The target was a DUF4377 domain-containing protein from Bacteroidota.

Target sequence: MKSINKRFYFAFVCALLFVVTSCESEDTDILFSDLEVFVSGTLSGNPRSDLKVAIYETEEDAINEVNALTFPQFTDSAGYAFFQDLEPGFRYWVRVDTTLIHNINETEQLDEGFNEISMTIL

Starting binder: NVYLFGPTVYFPSDNIKIIIYLVEERIKELEEEIAEAGGDADPNAIEELIIYRILLRELIEREENQ

A model of the two together, with the target as the first chain:
């Protein structure tokens, strides 16, 4: 009696198990935009640290400080603030606050993945 | 020539006299903060002071030309 069929069946089953364990990831990641904001002073050109930065869908929302898309971030010692999980394909409005003055600028249309904007503020 | 490419800047009031008052008060606060720091002043405070002094001059000139 042939034992070859049992060996072939066992090898086929093992191959199916490898396929199942290695194949089930169709990567349907929703690609988001990350945005790095660099803030520098107009006069000095130096990085400005510890400033509040927030992201808005519209200029009006930024002016009125309503409907921020994320929690506000504060620039680090190198002058950077980071925002994650933004919807790609849109322009956003970035607001940087000092004590009396609000600095507002529009981004370019964000690409999927990493984006960077540089803001020179008063 | 210095070209400022950057954000739109917003003040807390439409009234130039109120803006001048607020800027003057902020300048006093920054001068006190910098003096109290004893040489370790916050670079943000120094930058703001310079900016507000320039801005105050421009605001006063604009008010006088109304």
């Amino acid at each position: 009696m042939k034992s070859i069929n049992k060996r072939f069946y066992f090898a086929f089953v093992c191959a199916l198990l490898f396929v199942v364990t290695s194949c089930e990831s169709e990567d349907t990641d929703i690609l988001f935009s990350d945005l790095e904001v660099f803030v520098s002073g107009t006069l000095s050109g130096n990085p400005r640290s510890d400033l509040k930065v927030a992201i808005y869908e519209t200029e009006e929302d930024a002016i009125n400080e309503v409907n921020a898309l994320t929690f506000p971030q504060f620039t680090d010692s190198a002058g950077y603030a980071f925002f994650q999980d933004l919807e790609p394909g849109f322009r956003y409005w970035v607001r940087v606050d000092t004590t009396l003055i609000h600095n507002i600028n529009e981004t370019e249309q964000l690409d999927e993945g990493f984006n960077e904007i540089s803001m020179t503020i008063l | 020539n210095v070209y400022l490419f950057g954000p739109t800047v917003y003040f807390p009031s439409d009234n130039i006299k109120i803006i001048i008052y607020l800027v003057e008060e902020r300048i006093k606060e920054l001068e006190e903060e910098i003096a109290e720091a004893g040489g370790d002043a916050d670079p943000n405070a120094i930058e703001e002071l310079i900016i507000y002094r320039i801005l105050l001059r421009e605001l006063i000139e604009r008010e006088e030309n109304q």

All structures and outcomes described here came from prediction, and no affinity was measured.

The first trial swapped V to L at position 9 and Y to S at position 52. The binder's strand residue V9 lay against target I101 and L122, while its second-helix Y52 covered target L100 and hydrogen-bonded to its backbone. Computed binding went down sharply, and no reliable complex emerged. Serine probably left L100 uncovered, though the larger leucine may also have fitted poorly.

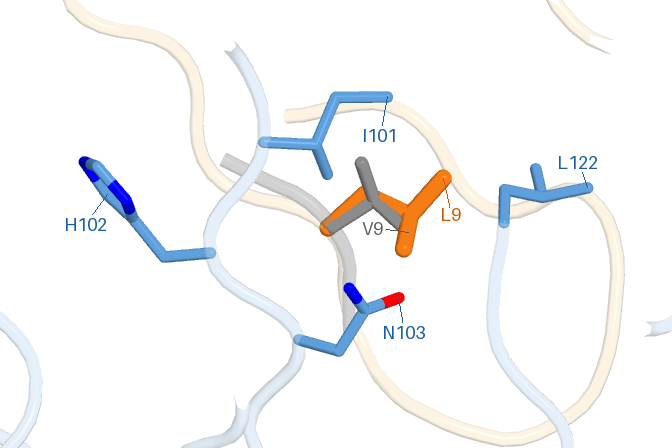
V to L at position 9 near target I101 and L122, with the old side chain gray, the new one orange and target residues blue. Dashes in these pictures mark polar contacts in a single prediction; the text follows the consensus of the predictions, so the two can differ.

Next came R to K at position 26 and E to Q at position 47. The binder's first-helix R26 hydrogen-bonded to target T99 and touched L100; its second-helix E47 bonded to target S44 and leaned on R48. The pair came out far behind in the prediction, with its placement uncertain. Arginine's reach or glutamate's charge may have mattered.

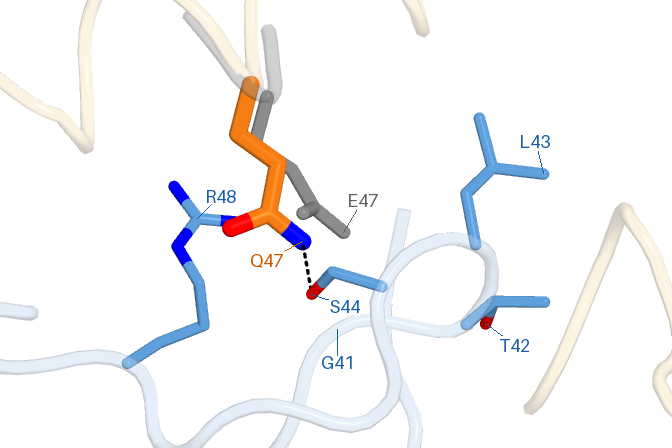
E to Q at position 47, beside target G41 to S44 and R48.

The third trial tried V to T at position 9, by target I101 and L122, and E to W at position 48, where the binder made a salt bridge with target R48. Computed binding hardly moved, so the parent stayed. Binder T9 kept L122 and hydrogen-bonded to target N103, while W48 rested against target R48 and T98. The salt bridge seemed replaceable in this combination.

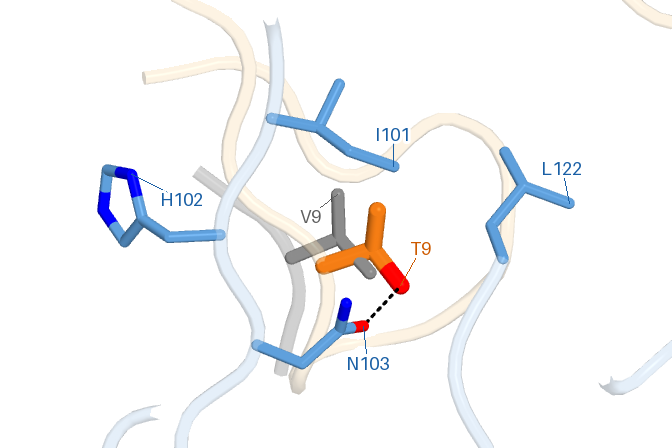
V to T at position 9, with target I101, N103 and L122.

Y to Q at position 10 was then paired with E to N at position 48, the salt-bridge site. Binder Y10 hydrogen-bonded to target E59, lay against I63, H102 and I104, and paired backbones with H102. The modelled interaction got much weaker, without a dependable pose. Having seen the salt bridge replaced, I suspected the lost ring more.

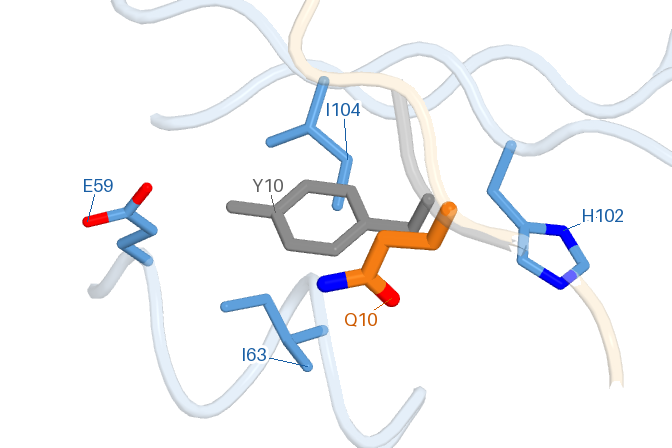
Y to Q at position 10, among target E59, I63, H102 and I104.

The fifth trial introduced L to Y at position 22 and E to W at position 47. In the binder, first-helix L22 touched target L100, and E47 met target S44 and R48. This was expected to be a far weaker binder, and it found no convincing placement. Either ring could have crowded the interface, and tryptophan could not accept glutamate's hydrogen bond.

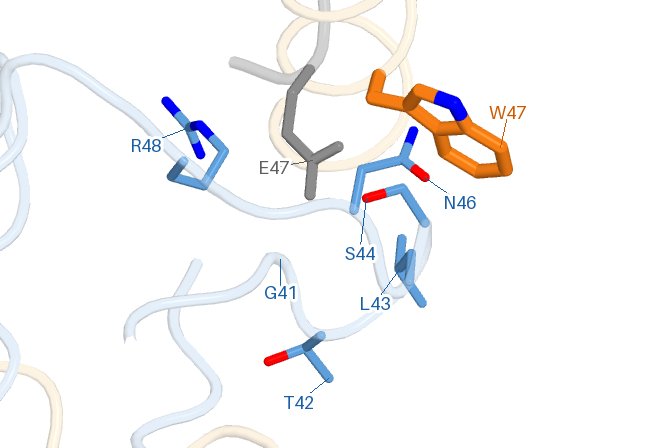
E to W at position 47, near target S44 and R48.

The sixth trial was a lone swap, P to D at position 12, a binder loop residue that only grazed target L100. It came out ahead in the prediction and became the parent. D12 touched and hydrogen-bonded to target H102, and binder E47 gained contacts with target G41 and the T42 backbone. Aspartate plausibly gave the histidine a polar partner that proline could not.

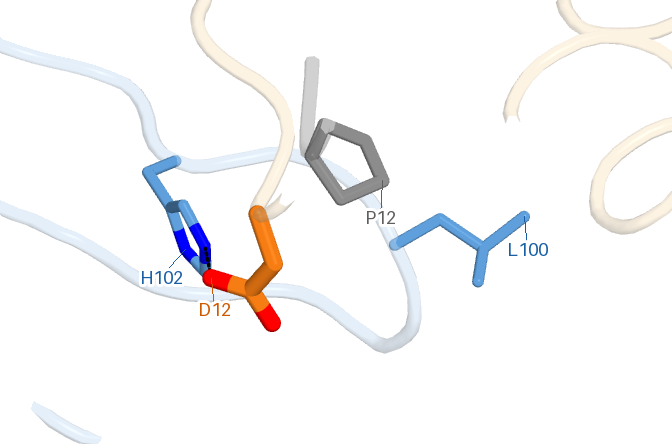
P to D at position 12, with target L100 and H102.

On this parent came Y to K at position 10 and E to G at position 47. Binder Y10 still lay against target I63, H102 and I104, and E47 now hydrogen-bonded along the backbone of target T42, L43 and S44. The swaps were expected to reduce affinity greatly, and the pose became unreliable. Losing both an aromatic face and a loop-binding carboxylate probably removed too much.

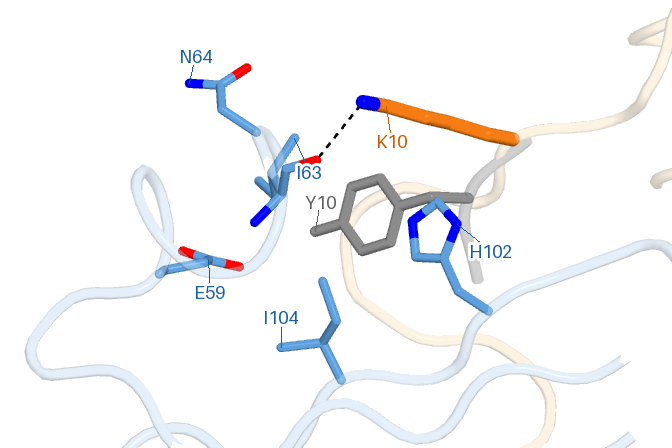
Y to K at position 10, near target E59, I63, H102 and I104.

The eighth trial made F to Y at position 5 and I to S at position 50, where the binder's loop and second helix touched target L122 and L43, respectively. The modelled interaction was essentially unchanged, and the parent was retained. Binder Y5 had no consistent partner and S50 merely brushed L43, but binder N44 regained hydrogen bonds to target R48 and S49, perhaps compensating.

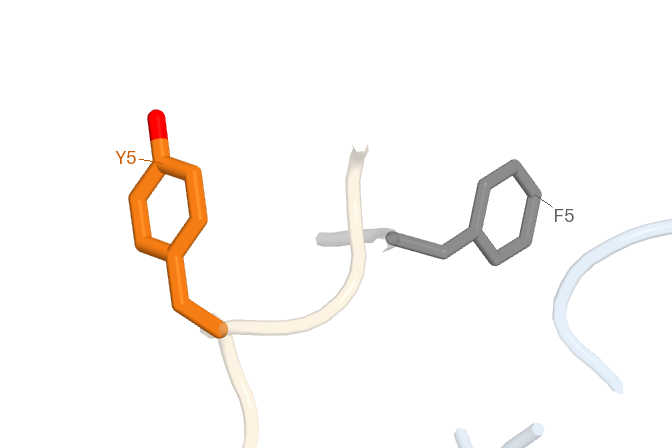
F to Y at position 5, with the old binder laid onto the new pose and no target residue near enough to draw.

F to T at position 11 followed, together with L to H at position 22. The binder's loop residue F11 covered target L100 and I101, and its L22 also met L100. Computed binding fell steeply, leaving no trustworthy complex. Both replacements were more polar, which likely suited this greasy patch poorly.

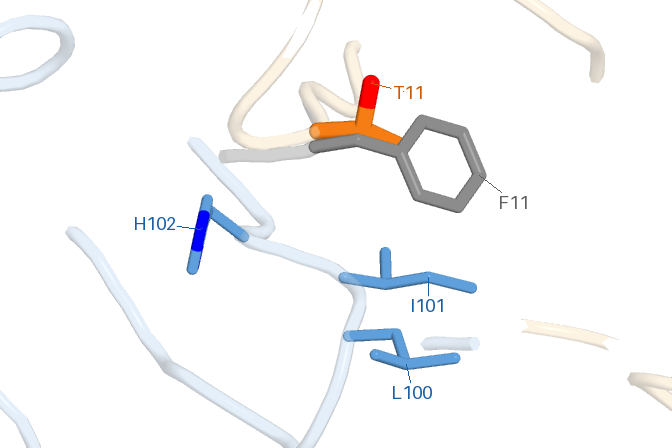
F to T at position 11, beside target L100, I101 and H102.

The tenth trial combined N to S at position 44 with E to P at position 48. These second-helix residues were now marginal, the first skimming target N46 to R48 and the second target T99. The variant finished far behind in the prediction, with no settled pose. Such light contacts did not explain that, but proline may have distorted the helix.

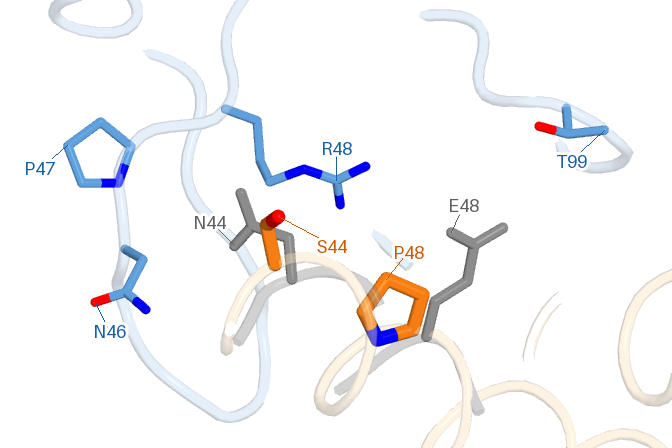
N to S at position 44 and E to P at position 48, laid onto the earlier pose near target N46, P47, R48 and T99.

Then came Y to W at position 10 and R to G at position 57. Binder Y10 bonded to target E59 and lay on I63, H102 and I104, whereas second-helix R57 had no regular target contact. The result was expected to be a much stronger binder and took over as parent. W10 lost the E59 bond but kept the other contacts, and binder T8 and V9 picked up target I104 and N103. The broader ring probably filled the site better, although its effect was not separated from the glycine's.

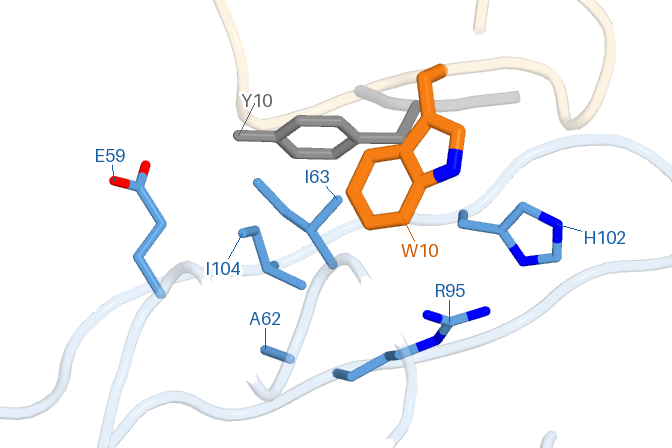
Y to W at position 10, surrounded by target E59, I63, R95, H102 and I104.

The twelfth trial changed only P to K at position 7, a binder strand residue by now just brushing target E59, I63 and I104. The modelled interaction got far weaker. K7 found no lasting partner, binder T8 lost its backbone pairing with target I104, and V9 left target N103. The strand apparently peeled away with nothing gained in return.

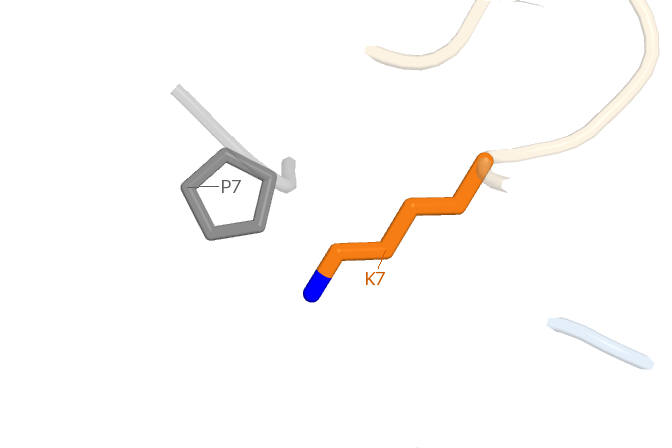
P to K at position 7, with the old binder overlaid on the new pose and no target residue within drawing range.

Y to T at position 3 was tested with Y to F at position 52. The binder's first-strand Y3 grazed target I63, and its Y52 covered target L100 and I101. Computed binding dropped a long way. Binder T3 made no steady contact and F52 kept both partners, while binder N44 and E48 lost their bonds to target R48. The second helix may have shifted, but the contacts at the swapped sites explained little.

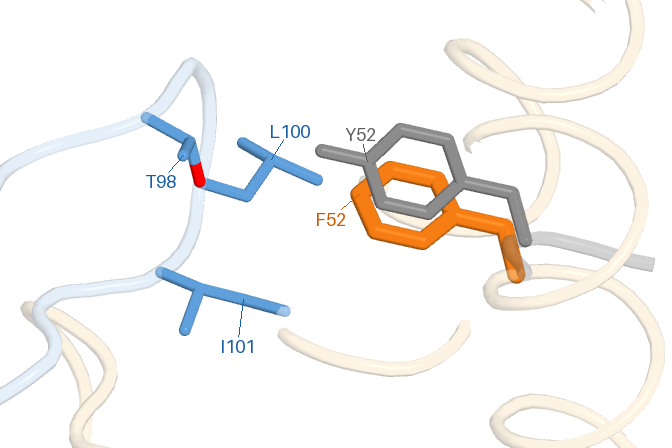
Y to F at position 52, with target T98, L100 and I101.

The fourteenth trial paired N to S at position 1 with P to K at position 7. Binder N1 lightly touched target I63, and P7 skimmed target E59, I63 and I104. Together they were expected to enhance affinity, and both entered the parent. The pairing of binder T8 with target I104 again disappeared, but now K7 hydrogen-bonded to target T120 and lay on L122, while binder L4 and F5 gained target L122 and L43. The lysine's value thus appeared to depend on S1, for reasons unclear, since the serine had no steady target contact.

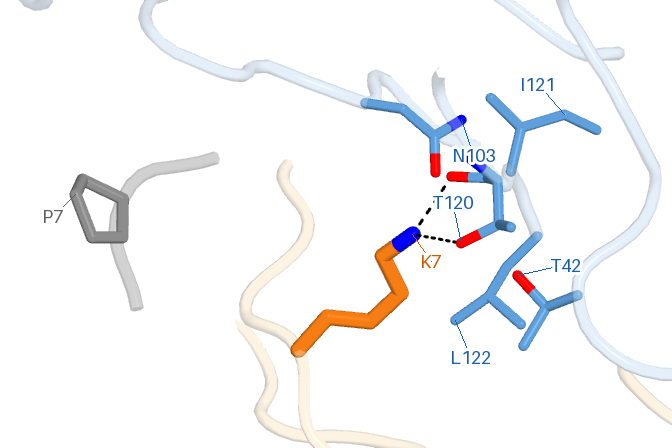
P to K at position 7 near target T120, I121 and L122, with the old binder laid onto the new pose.

Next were F to Y at position 11 and D to N at position 12. In this binder loop, F11 rested on target I101 and D12 hydrogen-bonded to target H102. The variant came out behind in the prediction. N12 kept a bond to H102 and added others to the target backbone at T99 and L100, but Y11 only brushed its neighbours. Looser hydrophobic contact or the lost charge may have outweighed the extra bonds.

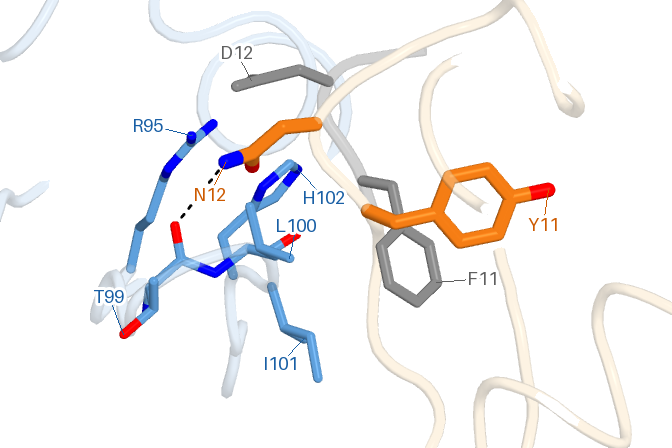
F to Y at position 11 and D to N at position 12, along target T99 to H102.

The sixteenth trial brought F to S at position 11, over target I101, and E to D at position 48, where the binder now hydrogen-bonded to target T99. Computed binding went down heavily, with no credible pose. Serine probably exposed I101, and the shorter aspartate may have fallen short of T99.

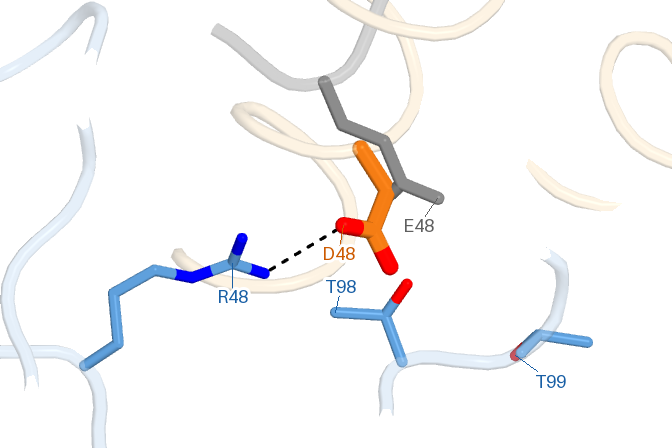
E to D at position 48, near target R48, T98 and T99.

The best design came from the fourteenth trial and was predicted to bind far more strongly than the start, with a confidently modelled interface. It carried S1, K7, W10, D12 and G57.

Final binder: SVYLFGKTVWFDSDNIKIIIYLVEERIKELEEEIAEAGGDADPNAIEELIIYRILLGELIEREENQ

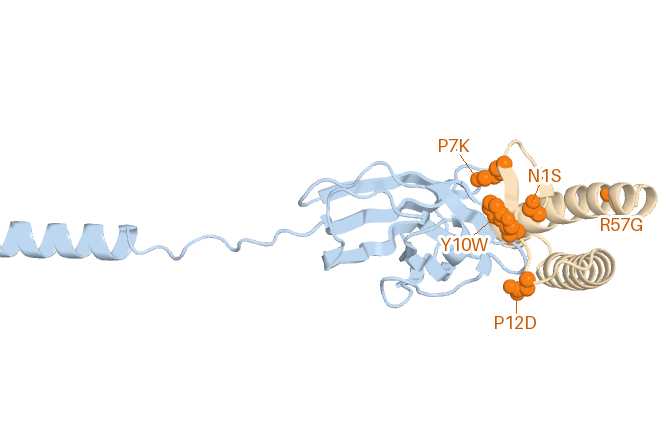
The final complex, with the target pale blue, the binder pale orange and the changed side chains as orange spheres.

For this target, the predictions favored a large aromatic at binder position 10, against target I63, H102 and I104, with backbone pairing to H102. They also favored aspartate at position 12 beside H102, the only gain from a lone swap. Target L100 and I101 appeared to want hydrophobic cover from binder F11, L22 and Y52, and the target's T42 to S44 loop an acceptor such as binder E47. Binder I51 covered target L43 and L122 but was never varied. Lysine at position 7, reaching target T120, was favored only alongside S1.

Although paired swaps blurred the blame, the predictions argued against non-aromatic residues at binder position 10, more polar ones at 11, serine at 52, replacing E47, and proline within the second helix.